The surface that the binder comes to cover is made mostly of β-strands, with some loop residues alongside, and it mixes hydrophobic side chains with threonines and lysines. It belongs to a T9SS type A sorting domain-containing protein from Parabacteroides. The binder is a nanobody of 123 residues. All structures and binding outcomes described here come from computation, not from measurement.

Target sequence: AYRADDSYVVSCPITFDTLTQFPVTTVYPTMVQKNSPITVKLGMPGEASEAAVIEIYNLNGQLVEKQSTATVETTIPANMASGSYIVKVTTDSGRTTTHKIIVK

Starting nanobody: QVQLVESGGGLAKPGGSLRLSCVATGTLSYILARGWYRQAPGKDRELVAEIDSNGTPNYADSVKGRFTISRDDAKNAVYLQMSDLKSEDTAVYYCNIEKIEYYGDDFDFEPYWGQGTRVTVSS

Predicted starting complex, target first:
Amino acid sequence: AYRADDSYVVSCPITFDTLTQFPVTTVYPTMVQKNSPITVKLGMPGEASEAAVIEIYNLNGQLVEKQSTATVETTIPANMASGSYIVKVTTDSGRTTTHKIIVK
Amino acid sequence: QVQLVESGGGLAKPGGSLRLSCVATGTLSYILARGWYRQAPGKDRELVAEIDSNGTPNYADSVKGRFTISRDDAKNAVYLQMSDLKSEDTAVYYCNIEKIEYYGDDFDFEPYWGQGTRVTVSS
Repeated sequence: AYRADDSYVVSCPITFDTLTQFPVTTVYPTMVQKNSPITVKLGMPGEASEAAVIEIYNLNGQLVEKQSTATVETTIPANMASGSYIVKVTTDSGRTTTHKIIVK
Repeated sequence: QVQLVESGGGLAKPGGSLRLSCVATGTLSYILARGWYRQAPGKDRELVAEIDSNGTPNYADSVKGRFTISRDDAKNAVYLQMSDLKSEDTAVYYCNIEKIEYYGDDFDFEPYWGQGTRVTVSS
């Protein structure tokens, strides 16, 4: 999690495990309504942003959305068919993270 | 190659508790989700609880407040603490881990399933 795992509410002994996907990219909500925004945050609060490429694939590996960004937070409308998708975020430094979302 | 070993199912009375465990063997990288599904006789398999790619637990409405999902990365394990069990919780519970495998610029989506552990809640 963002720093809330240490400074806000300790809700679960497994909260340490979320740090393997921190400190950097999160994608939310993981269950999103059609045409609602998917939010991609590229770093922890207070860190300098860097450019990134956001790609959304269906489970067959077909690209359905691609967008470049240079801001810490980017939104992409969920304009694809209902189903599960993989969001791949690649920063200019080459760091790559992957995330699952479900479009309702 | 990932294999999932489930344990902790069994018979419980209404209002009782069970703890399901799932231990993964093999190399885990690029995990998208891990969690639990269940299937009652004559019904489709349904999500019970999962830990998503942000590390956030998500629960089916029918189990919110009663079930708690957790994980232990050192043991490659995921757990489901089930409390206040009801007869409608009777089902086979399946551990699920979803990951991807990269091949250069391409990837494969790789879901893995356990063999299932039966939970029976009867008065």

Residues are numbered sequentially along each chain, not by an antibody scheme. Each trial makes one change to the running best, which at first is the starting nanobody, a design with no reliably modelled position on the target.

## Trial 1: S53R

For the S53R variant, the predicted strength of binding shrinks. A small hydroxyl side chain in CDR2 becomes a long, positive one, but neither version settles on the target, so no contact explains the loss.

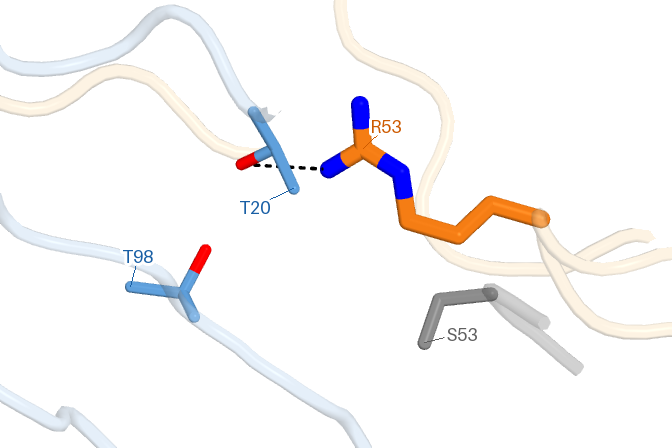
S53R near target T20 and T98, with the old binder laid onto the new pose; in all close-ups the old side chain is gray, the new one orange and the target's residues blue. Only one of the repeated predictions is pictured each time, with dashes for its possible hydrogen bonds; the text goes by what most predictions agree on, which may be fewer bonds.

## Trial 2: I100W

One would expect the I100W variant, compared with the running best, to bind more weakly. The change puts a bulky indole in CDR3. The binder's placement stays uncertain, and the isoleucine is kept.

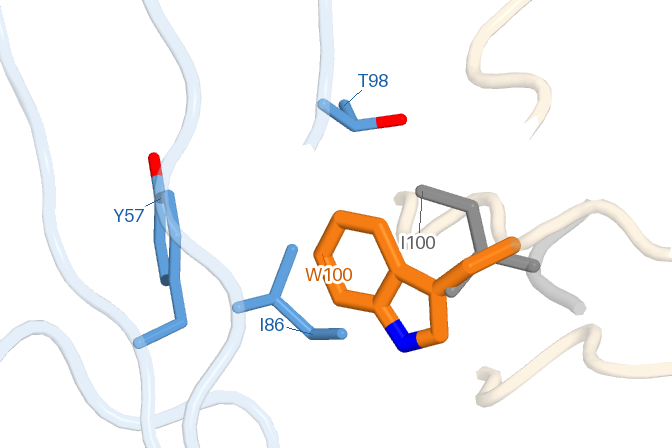
I100W with target Y57, I86 and T98.

## Trial 3: F107N

The F107N change is predicted to be affinity-reducing. It trades an aromatic ring in CDR3 for a small polar amide. Losing hydrophobic surface may matter, but there is no dependable complex in which to check this.

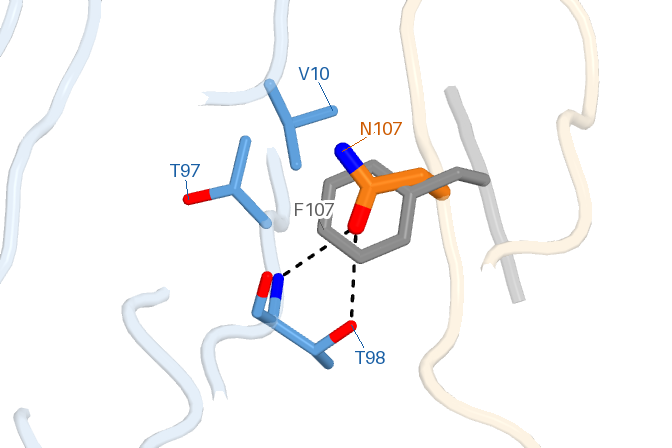
F107N near target V10, T97 and T98, with the old binder laid onto the new pose.

## Trial 4: L32V

In simulations, the L32V variant is predicted to bind less favorably than the running best. Valine keeps this CDR1 position hydrophobic but is shorter and branches closer to the backbone. With neither design reliably docked, the cause remains open.

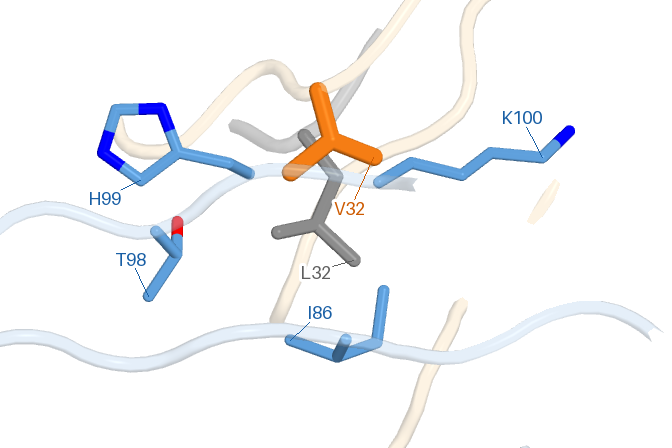
L32V with target I86, T98, H99 and K100.

## Trial 5: I100H

Introducing I100H into the binder lowers its predicted affinity. Histidine is smaller and more polar than the tryptophan tried at this CDR3 position, yet it also leaves the pose unresolved. The starting design remains the running best.

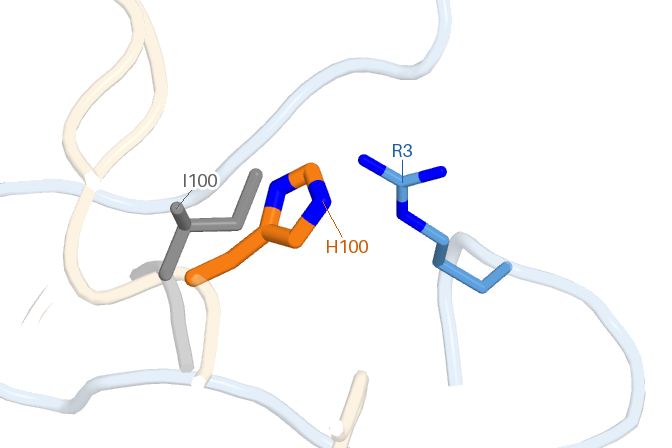
I100H near target R3, with the old binder laid onto the new pose.

## Trial 6: Y30N

With Y30N, the binder is expected to bind the target more readily. The complex now takes on a defined arrangement, although the new asparagine in CDR1 makes no lasting contact with the target. The benefit may be indirect, perhaps through the shape of the loop or the removal of an obstructing ring. Y30N is carried forward.

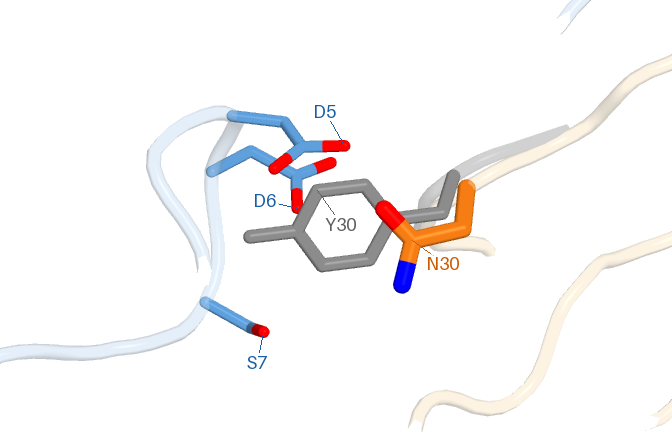
Y30N near target D5, D6 and S7, with the old binder laid onto the new pose.

## Trial 7: Y102L

For the Y102L variant, modelled binding weakens. The CDR3 tyrosine lies against target T98 and hydrogen-bonds to it, whereas leucine, with no polar group on its side chain, only grazes target K88.

Binder I100 moves against T98, but binder Y37 and N58 lose their hydrogen bonds to target K100 and T30, respectively, and binder D61 loses its salt bridge to target K104. The tyrosine therefore seems to help seat the whole nanobody, and it stays.

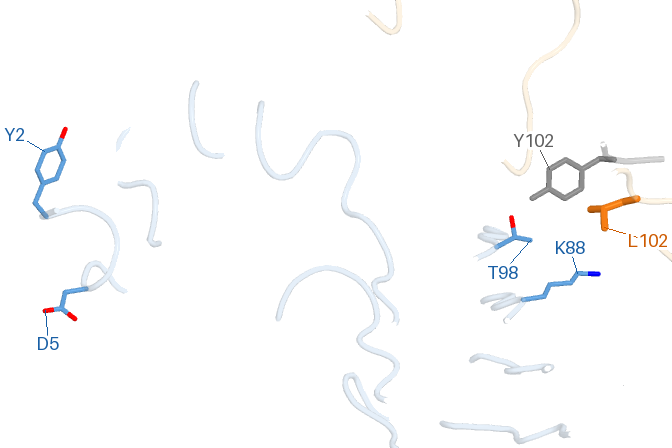
Y102L with target Y2, D5, K88 and T98.

## Trial 8: N54L

One would expect the N54L variant to bind far more weakly than the running best. The CDR2 asparagine only brushes target T26 and V27, yet with leucine the binder no longer has a trustworthy placement. Such light contact does not explain so large a loss. Asparagine often supports tight turns, so the shape of CDR2 may be at stake.

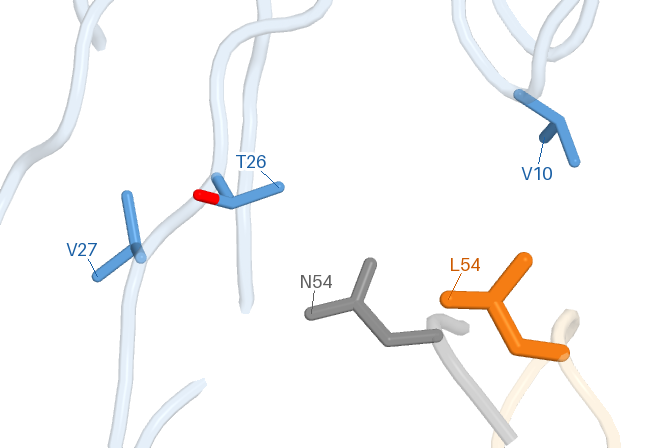
N54L with target V10, T26 and V27.

## Trial 9: F109Y

The F109Y change is computed to be affinity-enhancing. Both CDR3 rings rest on target L59 and I86, hydrophobic side chains from a loop and a strand, and the added hydroxyl has no evident partner. Elsewhere, binder I100 comes to lie against target T98, while binder K64 approaches target K104, a normally unfavorable pairing of positive charges.

The contacts give no clear reason for the gain, though a slight reseating of CDR3 is plausible. F109Y joins Y30N in the running best.

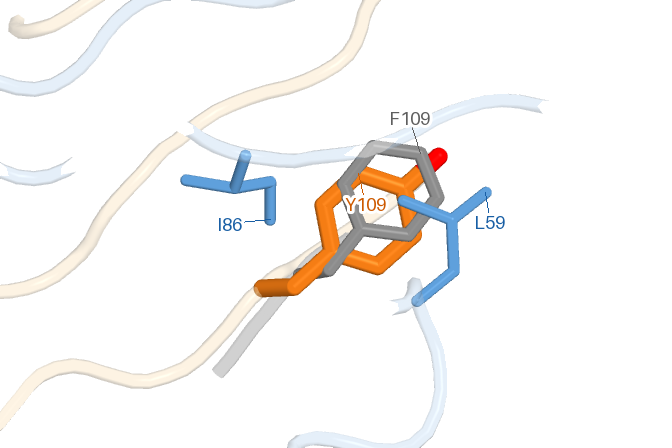
F109Y with target L59 and I86.

## Trial 10: Y109N

In simulations of the complex, the Y109N variant is predicted to bind much less favorably than the running best. The ring that covered target L59 and I86 is gone, and the defined pose goes with it. A short amide presumably cannot replace a broad, flat surface on this hydrophobic patch.

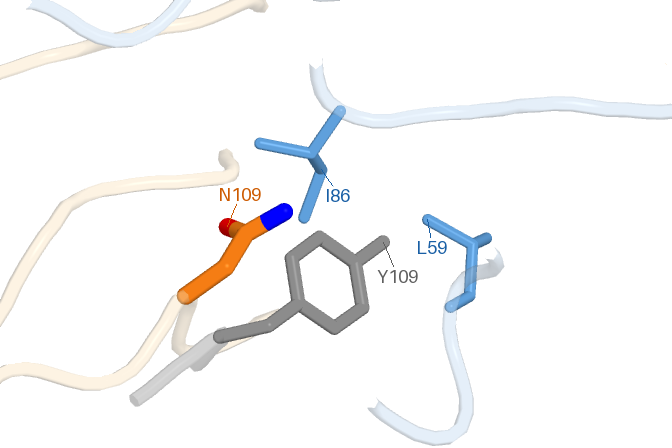
Y109N laid onto the earlier design's pose, with target L59 and I86.

## Trial 11: L32T

Introducing L32T sharply lowers the predicted affinity. In the running best, this CDR1 leucine nestles among target I86, T98, H99 and K100, in the middle of the covered strands. With threonine, the binder cannot be placed with confidence. Threonine is short and β-branched like the valine tried earlier, and polar as well, so it probably fills this space poorly.

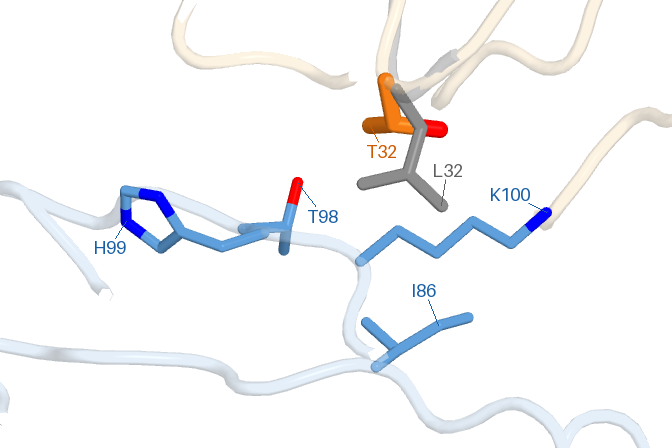
L32T laid onto the earlier design's pose, with target I86, T98, H99 and K100.

## Trial 12: D106T

Carrying D106T, the binder is expected to bind less readily. The CDR3 aspartate sits at the edge of contact with target K88, while threonine has no persistent partner. Even a loose attraction between opposite charges may be worth keeping.

The interface also shifts. Binder L47 meets target M31 and binder N58 leans on target T30, but binder D52 and I100 lose their packing against target T30 and T98, respectively. Binder K64 moves away from target K104, yet this relief does not make up the loss, and D106 is retained.

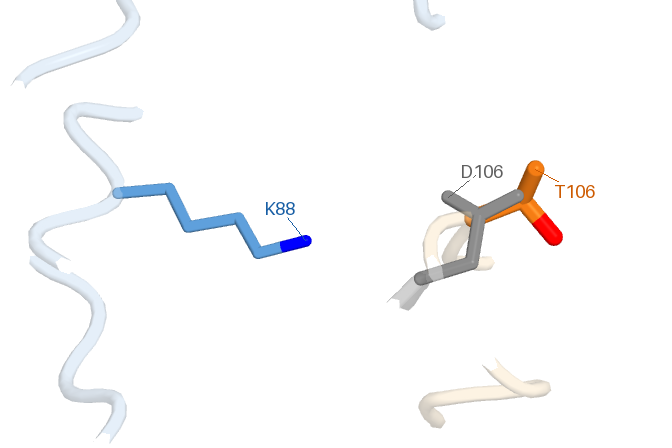
D106T with target K88.

## Trial 13: E50W

For the E50W variant, the computed strength of binding falls. The CDR2 glutamate lies along target K100 and forms a salt bridge with it. Tryptophan spreads over target T30, K100 and I102 but cannot pair with the lysine's charge.

Binder S53 gains contact with target H99, while binder N58 leaves target M31. Target K104 loses both its salt bridge with binder D61 and the unfavorable proximity of binder K64. Broader packing apparently does not compensate for the lost charge pairs.

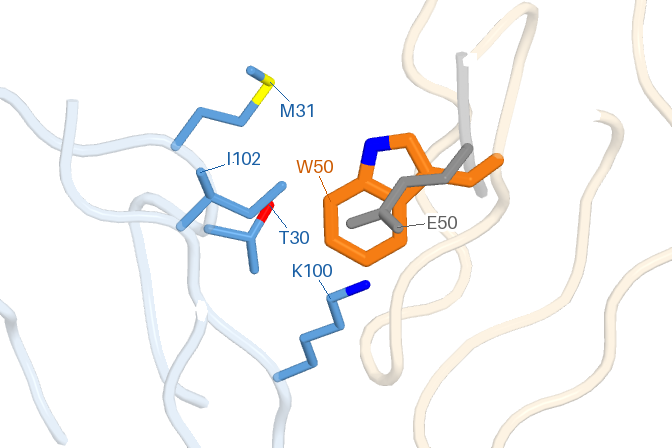
E50W with target T30, M31, K100 and I102.

## Trial 14: Y109M

One would expect the Y109M variant to bind much more weakly than the running best. Methionine is hydrophobic and might seem suited to target L59 and I86, but the model no longer finds a dependable pose. Its flexible chain may lack the rigid face that tyrosine and phenylalanine present to these residues.

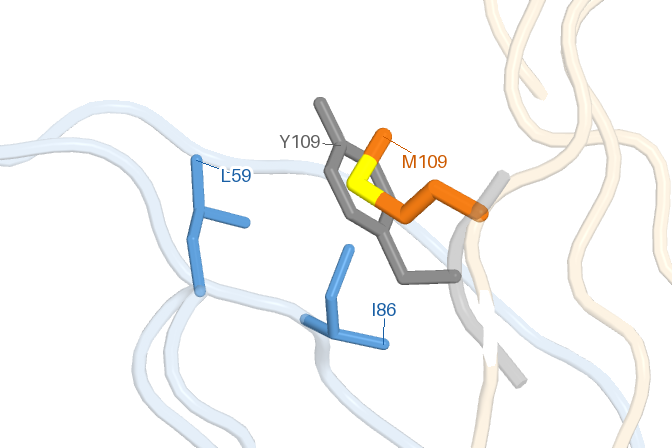
Y109M with target L59 and I86.

## Trial 15: E50Y

The E50Y change is predicted to reduce affinity. Tyrosine rests against target K100 and I102 and hydrogen-bonds to the backbone of target T30, but the salt bridge to K100 disappears. The rest of the interface holds this time, which strengthens the inference that the negative charge itself matters at binder position 50.

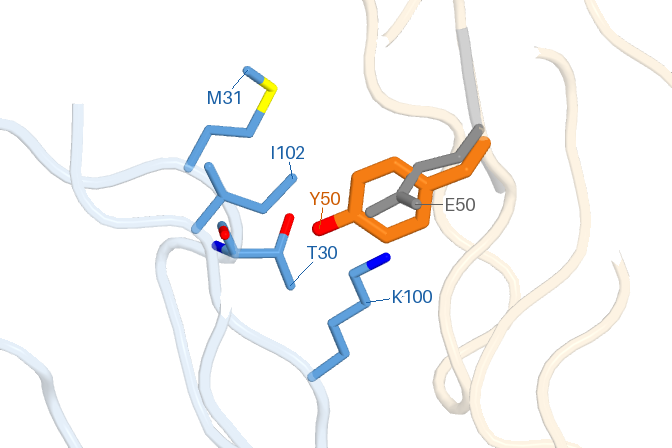
E50Y with target T30, M31, K100 and I102.

## Trial 16: D52N

In simulations, the D52N variant is predicted to bind far more favorably than the running best. The CDR2 aspartate lies against target T30 and hydrogen-bonds to it. Asparagine keeps the packing but bonds instead to the backbone of target K100. Unlike a charged carboxylate, its amide can donate a hydrogen bond to a backbone carbonyl, and it is less costly to bury near binder E50. Either property could underlie the gain.

Binder E50 now also reaches target I102, and binder F107 reaches target T98, suggesting a closer fit, although binder N54 gives up a hydrogen bond to the backbone of target V27. D52N is carried forward with Y30N and F109Y.

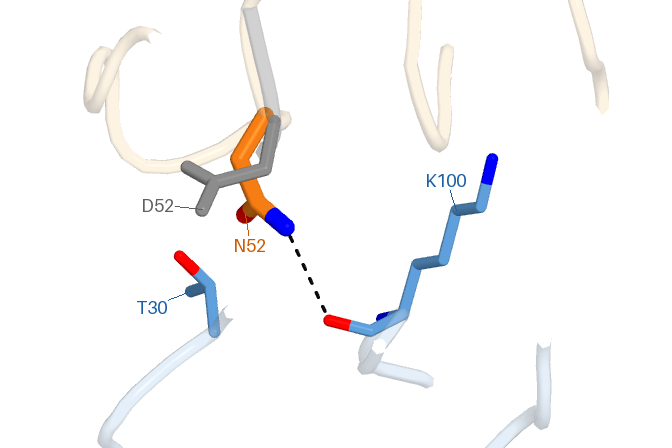
D52N with target T30 and K100.

## Trial 17: L32F

Introducing L32F into the binder greatly lowers its modelled affinity. The leucine's fit among target I86, T98, H99 and K100 gives way to an uncertain pose. The ring is probably too large or too rigid for this space. Since valine and threonine also fared worse, the position appears to select for shape as well as hydrophobicity.

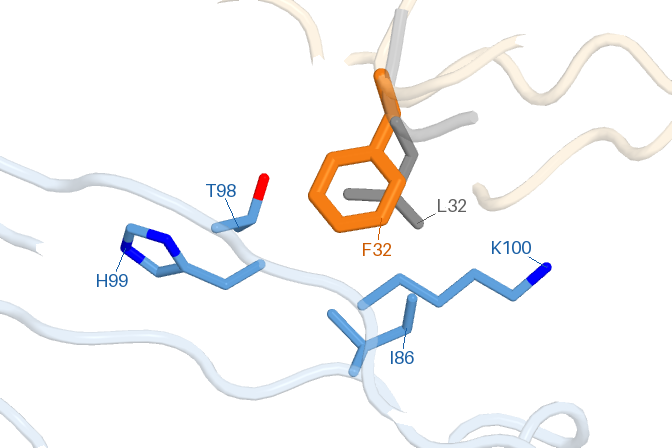
L32F with target I86, T98, H99 and K100.

## Trial 18: E98T

With E98T, the binder is expected to bind far less readily. Binder E98, in CDR3, runs alongside target K100 and forms a salt bridge with it, as binder E50 does from CDR2. With the shorter, neutral threonine, no reliable complex emerges. The lysine seems to need both glutamates, although lost length may contribute along with lost charge.

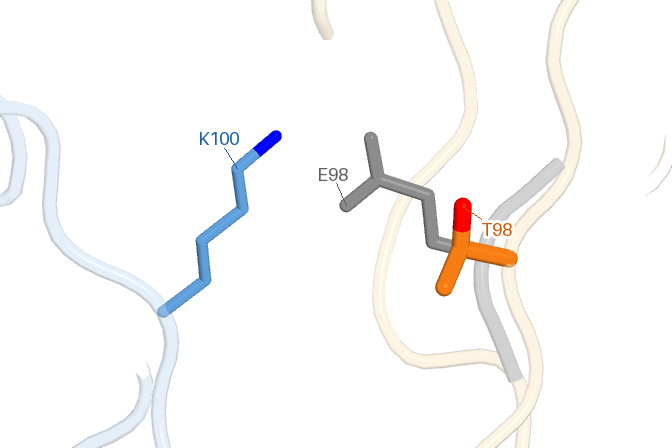
E98T laid onto the earlier design's pose, with target K100.

## Trial 19: Y109L

For the Y109L variant, predicted binding drops steeply. Leucine is a natural chemical match for target L59 and I86, yet replacing the tyrosine that covers them again leaves the binder without a settled position. Taken with asparagine and methionine, this points to a need for an aromatic ring at this CDR3 position.

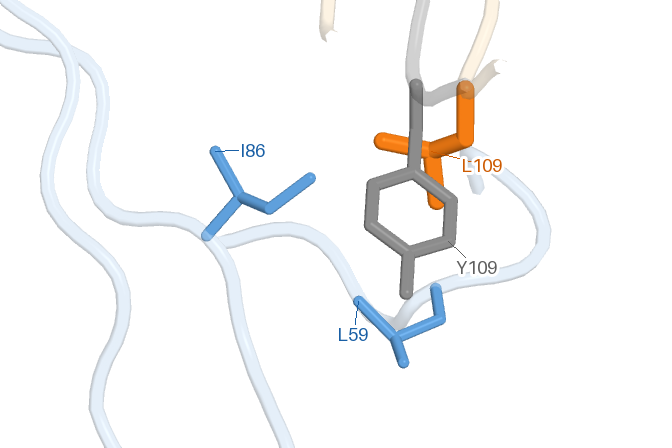
Y109L with target L59 and I86.

## What the predictions favor

The best design overall is that of trial 16, which carries Y30N, D52N and F109Y. It is predicted to bind far better than the starting nanobody, and its interface is modelled with confidence.

Final nanobody: QVQLVESGGGLAKPGGSLRLSCVATGTLSNILARGWYRQAPGKDRELVAEINSNGTPNYADSVKGRFTISRDDAKNAVYLQMSDLKSEDTAVYYCNIEKIEYYGDDFDYEPYWGQGTRVTVSS

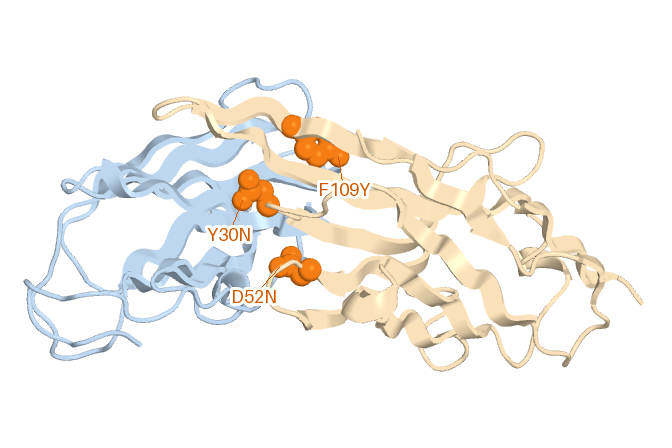
The whole final complex, with the target in pale blue, the binder in pale orange and the side chains that differ from the start as orange spheres.

The predictions favor a binder that surrounds target K100, with glutamates at binder positions 50 and 98 to pair with its charge and asparagine at 52 to hydrogen-bond to its backbone. Beside these, they favor leucine at binder position 32, fitted among target I86, T98, H99 and K100.

From CDR3, they favor an aromatic ring at 109, preferably tyrosine, over target L59 and I86, and tyrosine at 102 to hydrogen-bond to target T98. Binder F107 extends the aromatic cover across target Y57, I86, K88 and T98, though it was only varied before a pose existed. At the margins, binder N58 engages target T30 and M31, binder D61 pairs with target K104, and the backbone of binder D105 bonds to target K88; these positions were not varied. Asparagine at binder positions 30 and 54 and aspartate at 106 are also preferred, despite little or no direct contact in the final complex.

The changes to avoid, on these predictions, are trading either glutamate around target K100 for a neutral residue, even one that packs more broadly, restoring the charge at binder position 52, making the side chain at 32 smaller or larger, and replacing the tyrosines at 102 and 109 with non-aromatic residues.